The starting design was an 85-residue minibinder modelled against inosine-5'-monophosphate dehydrogenase.

Target sequence: MIKIEDMMTRHPHTLQPSHTIEDALSLMTAHDIRHVPIVNESYHLLGIISQRDILKAQDSCLDQDTVSNHRPYVYPLSEIMNKNIMTVSPVAGLKESAIFMQKHKVGCLPIIDHDKLVGIITDSDFVSIAINLLELQEEVEPDEIDPEDETESDEIGPGEINGKI

Starting design: QYLYPKAFYYNPDTNEVTVVYEDGTTETYEAEVNENGEITTIYIDDDGIVIELTYEDDGWLVYTRKEGDRSISRAYAKDEFEYLN

Predicted structure:
Amino acid sequence: MIKIEDMMTRHPHTLQPSHTIEDALSLMTAHDIRHVPIVNESYHLLGIISQRDILKAQDSCLDQDTVSNHRPYVYPLSEIMNKNIMTVSPVAGLKESAIFMQKHKVGCLPIIDHDKLVGIITDSDFVSIAINLLELQEEVEPDEIDPEDETESDEIGPGEINGKI
Amino acid sequence: QYLYPKAFYYNPDTNEVTVVYEDGTTETYEAEVNENGEITTIYIDDDGIVIELTYEDDGWLVYTRKEGDRSISRAYAKDEFEYLN
């Protein structure tokens, strides 16, 4: 049984609540990530900021006539971060955690051990896992044996051989 | 700080739950239960903190610590959590 700690990103990039939208965008771009946990100095999880959250905050600021004197990307993350956070322990099952993320429509799942952030896993991480599993299937399958030649003609799929006389 | 439980013991005579934390320490609180005798609410009357427990139909338990409009939840898979008698 694969546990989430076997596949999670350890030592994720984090920011503090006093950091700004600019800090988050820079970090996201530099590391090609879209979710950043927000922690305090004791590494307790306080929130999560996503690229989508930043875009929402920037759209809210575009209606002001005085936007030229106000840069929305200097706002502190504490004002826009998601404070309603779903987490799991490191020993949670990987498959079960994926099903849980799908059911609750969460894109990022922080992993907490003894009240400290120890990792994250995202839906894009599961895409990578799926790709790796599919590649392993291709290496394990010896050769396709698609022997249309037994009953070939224009039969499609295995069960149609019975329908094709 | 270490706040997540590993087990509950519910006393129906007093309507209280004893929480066993991951470090083995215990605390006892007032609780509410559903018709199945499962704990749904724990009152930590120390700054308006309430614990809510949600029992998912696939066997997950979601332990949510609420304080105002903030919440942090820990989801427990079937094998991570146990009721004690």

All structures and binding outcomes here were computed, and none was measured.

The binder lay with its eighth strand along a target strand, its Ser71, Ser73 and Ala75 making backbone hydrogen bonds to the target's Lys83, Ile85 and Thr87. From the neighboring binder strand, Trp60 rested on the target's Val88, Glu96, Ser97 and Phe100, and Val62 on Met86 and Phe100. The binder's Glu56 and Asp57 formed salt bridges with Lys103 on a target helix. Each mutant was built on the best design so far, called the baseline, and compared with it.

## Mutant 1: Y21F and R74H

The binder's Tyr21 had no lasting contact with the target, while Arg74, on the pairing strand, lay against the target's Ser89. Upon these edits, the complex was predicted to form more readily, and the mutant became the baseline. His74 hydrogen-bonded to the target's Thr87 and packed against Val88 and Ser89, while Phe21 made no contact. A compact polar ring may suit this surface better than a long, flexible arginine, though neither edit was tested alone.

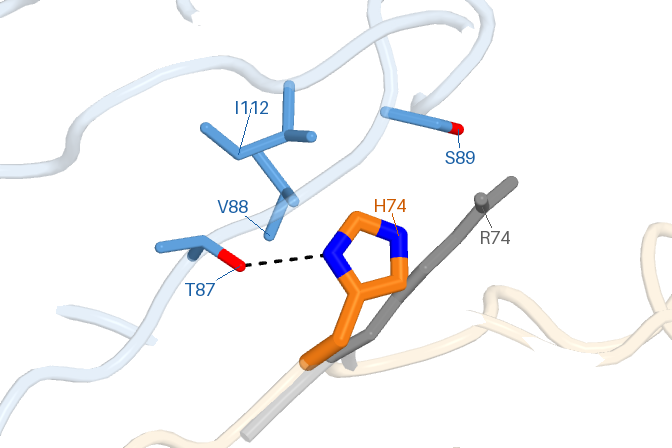
R74H beside the target's Thr87, Val88, Ser89 and Ile112, with the old side chain gray, the new one orange and target residues blue. In every panel, a dashed line is a polar contact in that particular model; the text follows the consensus of the predictions, so the two can differ.

## Mutant 2: R70Q and I72M

The binder's Arg70 leaned on the target's Lys83, and Ile72 grazed Leu45, Lys83 and Ile85. The predicted affinity roughly equaled that of the baseline, so neither edit was kept. Gln70 still leaned on Lys83, and Met72 settled against the target's Leu46 and Ile85. Position 70 apparently could do without a positive charge, unless the methionine offset a loss.

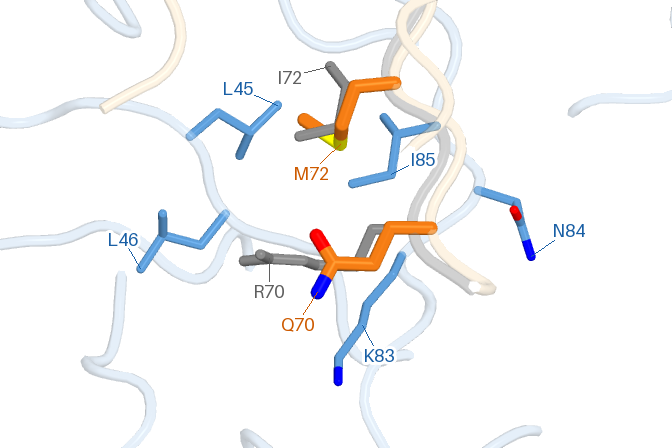
I72M and R70Q with the target's Leu45, Leu46, Lys83, Asn84 and Ile85.

## Mutant 3: D69S and E80H

Both edits fell in binder loops. Asp69 brushed the target's Lys83 and Asn84, and Glu80 hydrogen-bonded to Ser89 and rested on Val91. Swapped into the baseline, the pair severely impaired predicted binding and was dropped. Ser69 remained marginal, while His80 traded the Ser89 bond for one to the Val91 backbone and touched Ala92. The binder's Val62 also left the target's Phe100. Losing either acid could have mattered, one being near a lysine and the other accepting a hydrogen bond.

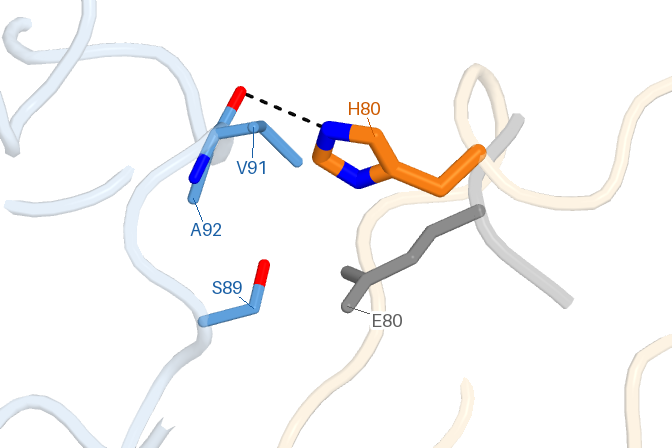
E80H with the target's Ser89, Val91 and Ala92.

## Mutant 4: T26V

Thr26, on the binder's third strand, had no steady contact with the target. The modelled interaction benefited from the edit, and this mutant became the baseline. Val26 made no contact either, but elsewhere the binder's Glu38 gained a salt bridge to the target's Lys103, Trp60 packed on Ser97, and His74 hydrogen-bonded to Ser89. Valine favors strands and may have steadied the binder's sheet, an indirect effect that the contacts cannot confirm.

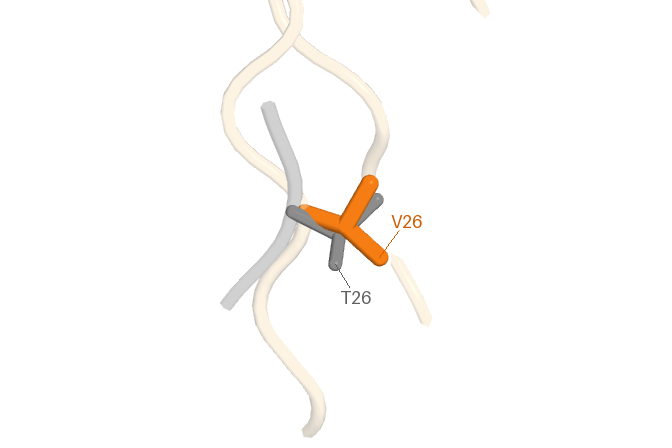
T26V, with the old binder laid onto the new pose and no target residue near enough to draw.

## Mutant 5: K78P

Lys78 sat in a binder loop without engaging the target. K78P was likely a wash for predicted binding and was not kept. Pro78 also stayed clear of the target, and the loop seemed to tolerate its rigid backbone.

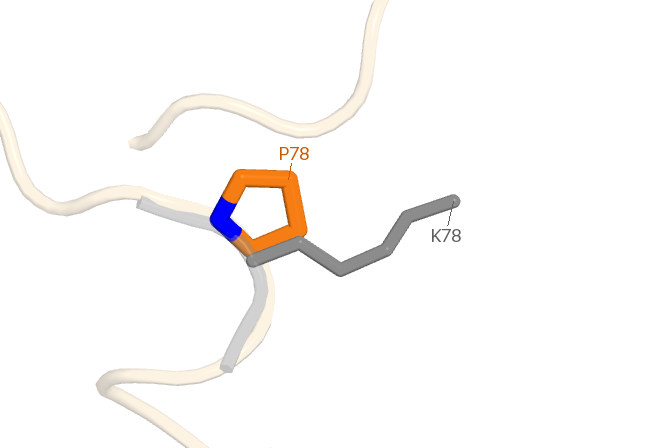
K78P, with no target residue near enough to draw.

## Mutant 6: L3F and E56Q

The binder's Leu3 made no regular contact, whereas Glu56 formed a salt bridge with the target's Lys103 and a hydrogen bond with His104. Upon these edits, the complex was predicted to form far less readily, and the baseline stood. Phe3 found no partner, Gln56 only skimmed the target's Phe100 and His104, and the binder's Glu38 lost Lys103 too. Glutamine keeps glutamate's length without its charge, which suggests an electrostatic cost, although L3F may have contributed.

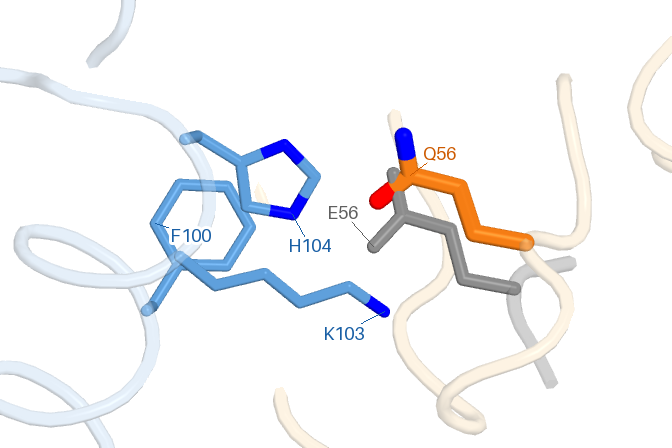
E56Q with the target's Phe100, Lys103 and His104.

## Mutant 7: E56N and I72N

These edits replaced the binder's Glu56, partner of the target's Lys103 and His104, and Ile72, which lightly touched Leu45, Leu46, Lys83, Ile85 and Thr87. The predicted affinity trailed that of the baseline, and both were discarded. Asn56 made neither of the glutamate's bonds, the binder's Glu38 again lost Lys103, and Asn72 remained peripheral. The missing charge was a plausible cause, as was a polar amide beside largely hydrophobic target residues.

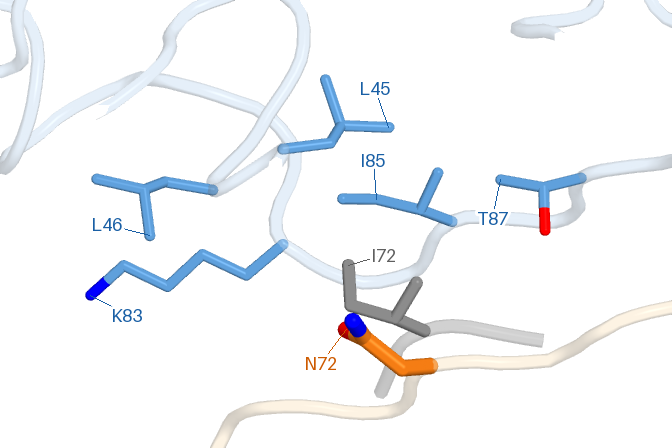
I72N with the target's Leu45, Leu46, Lys83, Ile85 and Thr87.

## Mutant 8: L3I and R70E

The binder's Leu3 was free of steady contacts, and in this baseline Arg70 packed against the target's Leu46 and Lys83. Introduced together, the edits greatly weakened predicted binding and were not kept. Ile3 touched nothing consistently. Glu70 formed a salt bridge with Lys83 but lost Leu46, and the binder's Asp69 gave up its own bridge to that lysine. The adjacent acids may have competed, so that the new bridge merely replaced an existing one.

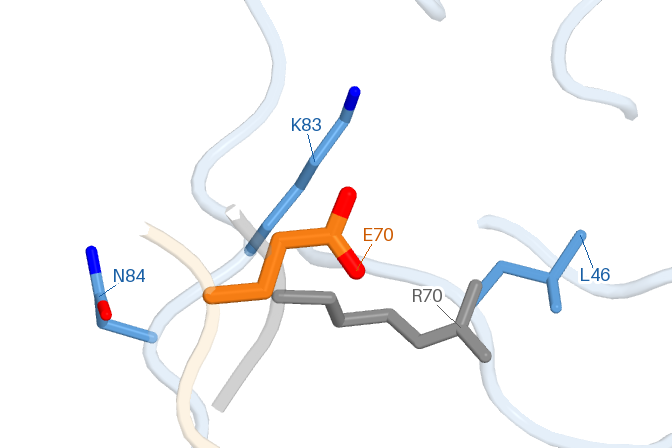
R70E with the target's Leu46, Lys83 and Asn84.

## Mutant 9: Y63H

The binder's Tyr63 shared a strand with Trp60 and Val62 but did not engage the target. The modelled interaction was essentially unaffected by the edit, and the baseline stayed. His63 made no contact either, probably because side chains alternate along a strand and this one faced away.

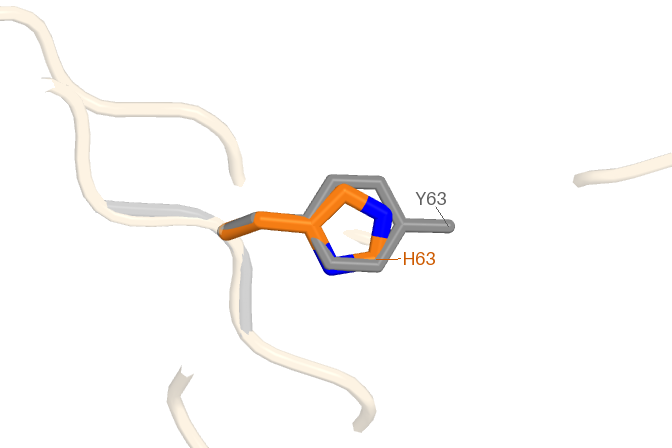
Y63H, with no target residue close enough to show.

## Mutant 10: E56D and R70A

The binder's Glu56 had held the target's Lys103 and His104, and Arg70 had covered Leu46 and Lys83. The pair was likely a setback for predicted binding and was dropped. Asp56 kept the His104 hydrogen bond but not the salt bridge, and the binder's Glu38 and Asp57 lost Lys103 as well. Ala70 retained only Lys83. Position 56 may need glutamate's reach as well as its charge, though shortening Arg70 could share the blame.

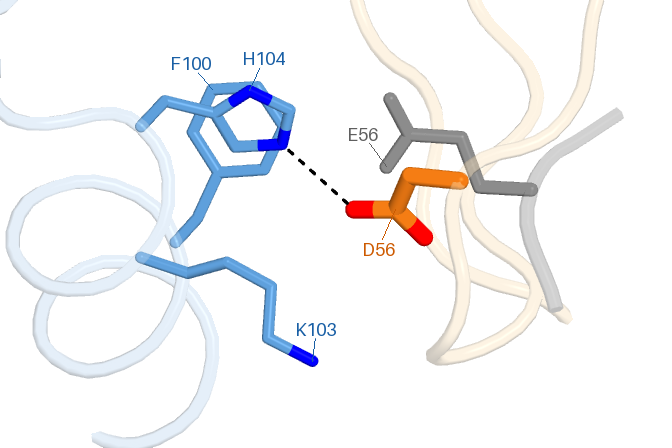
E56D with the target's Phe100, Lys103 and His104.

## Mutant 11: H74Y and A77L

The binder's His74 hydrogen-bonded to the target's Thr87 and Ser89 and nestled against Val88 and Ile112, while Ala77 touched Ala92. Upon these edits, the complex was predicted to form less readily, so the baseline was retained. Tyr74 kept only Ile112, and Leu77 reached the target's Glu96 as well as Ala92. The added bulk probably did not make up for histidine's hydrogen bonds.

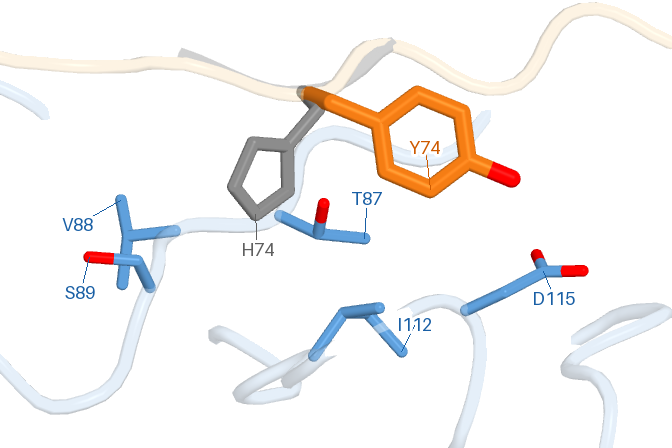
H74Y with the target's Thr87, Val88, Ser89, Ile112 and Asp115.

## Mutant 12: A75P and A77S

The binder's Ala75 paired through its backbone with the target's Thr87 and touched Phe100, and Ala77 rested on Ala92. The predicted affinity fell far short of the baseline's, and neither edit was kept. Pro75 still touched Phe100 but lost the backbone bond, Ser77 lost Ala92, and the binder's Trp60 came off Val88. Proline has no amide hydrogen to donate, so it probably frayed this end of the strand pairing, though it was not tested alone.

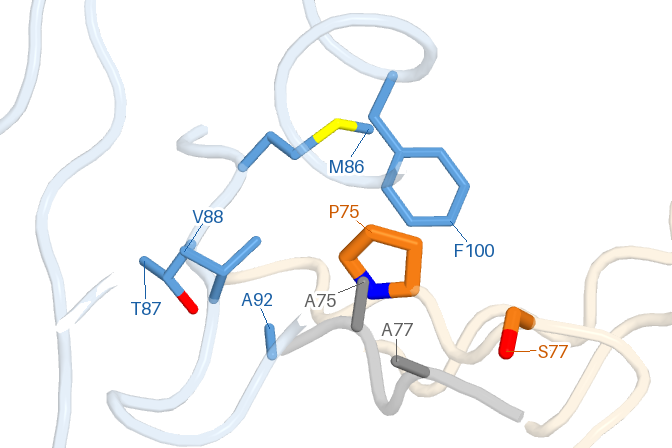
A75P and A77S with the target's Met86, Thr87, Val88, Ala92 and Phe100.

## Mutant 13: S71Y and H74N

The binder's Ser71 made backbone bonds to the target's Lys83 and Ile85 and packed on Asn84, while His74 spanned Thr87, Val88, Ser89 and Ile112. Placed in the baseline, these edits sharply impaired predicted binding and were discarded. Tyr71 preserved the pairing and added a backbone hydrogen bond to Asn84, but Asn74 kept only the Thr87 bond. The lost histidine packing was the more visible cost, although tyrosine's size may also have mattered.

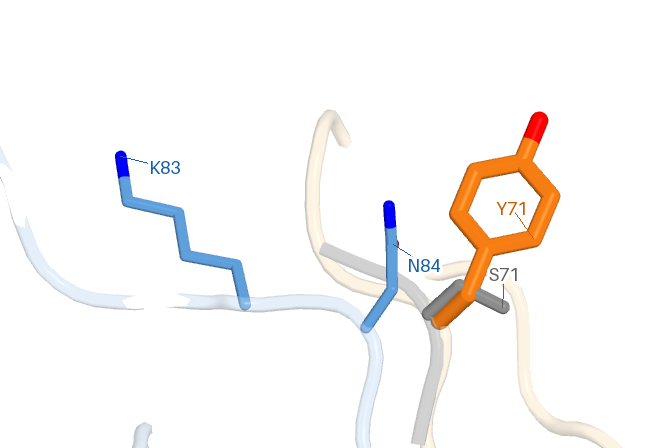
S71Y with the target's Lys83 and Asn84.

## Mutant 14: R70D

This edit alone replaced the binder's Arg70, which lay across the target's Leu46 and Lys83. The modelled interaction suffered heavily, and the baseline stayed. Asp70 touched only Lys83, and the binder's salt bridges from Asp69 to Lys83 and from Glu38 to Lys103 disappeared. Since the glutamate mutant also fared very poorly while the glutamine mutant held level, negative charge beside Asp69 seemed the likeliest problem.

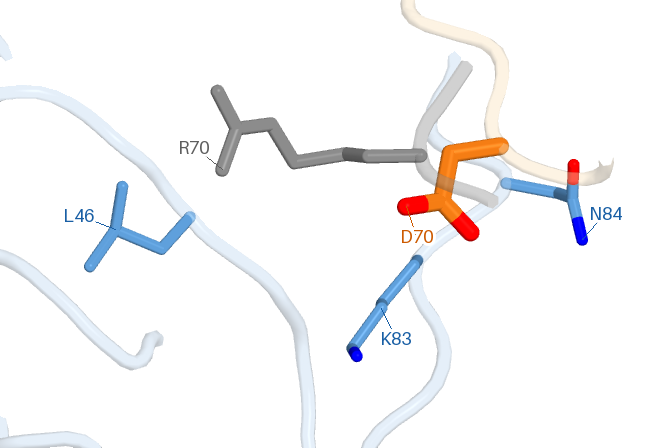
R70D with the target's Leu46, Lys83 and Asn84.

## Mutant 15: L3I and H74K

The binder's Leu3 had no settled partner, and His74 both bonded to and packed against the target from Thr87 to Ser89, also touching Ile112. These edits were likely a step back in predicted affinity and were not kept. Ile3 again made no contact, and Lys74 only grazed Thr87, Ser89 and Ile112. As with the original arginine, a flexible cation seemed to fit less well than the ring.

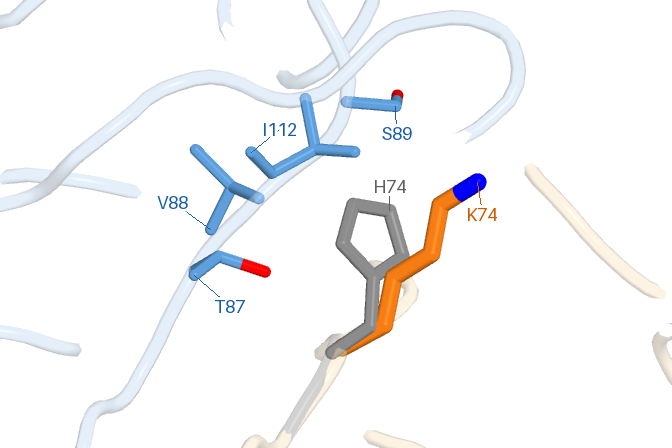
H74K with the target's Thr87, Val88, Ser89 and Ile112.

## Mutant 16: S71A and A77V

The binder's Ser71 paired with the target's Lys83 and Ile85 and lay against Asn84, and Ala77 met Ala92. Upon these edits, the complex was predicted to form less readily, and both were dropped. Ala71 kept the backbone bonds but lost Asn84, Val77 still met Ala92, and the binder's His74 lost its bond to Ser89. Either the missing hydroxyl or the bulkier valine could have been responsible.

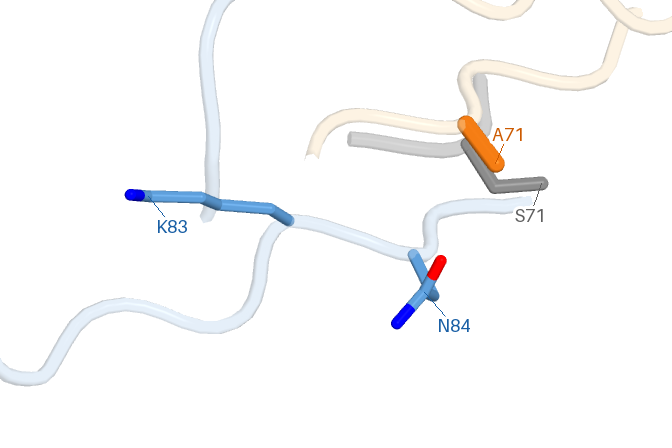
S71A with the target's Lys83 and Asn84.

## The final design and the target's preferences

The best design was mutant 4, carrying Y21F, T26V and R74H. It was predicted to bind far better than the start, with a confidently modelled interface.

Final design: QYLYPKAFYYNPDTNEVTVVFEDGTVETYEAEVNENGEITTIYIDDDGIVIELTYEDDGWLVYTRKEGDRSISHAYAKDEFEYLN

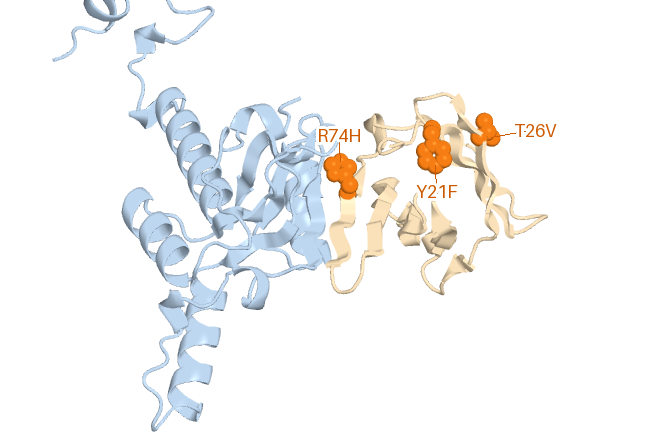
The final complex, with the target pale blue, the binder pale orange and the side chains that differ from the start as orange spheres.

The predictions favored an unbroken strand pairing between binder positions 71, 73 and 75 and the target's Lys83, Ile85 and Thr87, with no proline at 75. Beside it, the binder's hydrophobic Trp60 and Val62 covered the target's Met86, Val88 and Phe100, though neither was varied. Histidine was preferred at binder position 74, where it combined hydrogen bonds to Thr87 and Ser89 with packing on Val88 and Ile112.

The target's Lys103 drew acidic partners from binder positions 38, 56, 57 and 58, and mutants with a neutral or shorter residue in place of Glu56 all fared worse. Near the target's Lys83, the predictions favored Asp69 followed by arginine or perhaps glutamine, and disfavored an acid at 70. They also leaned toward keeping the binder's Ser71, Ala77 and Glu80, although these positions, like 56, 69, 74 and 75, were only edited in pairs. Away from the interface, valine was favored over threonine at binder position 26, suggesting that support for the binder's own sheet mattered too.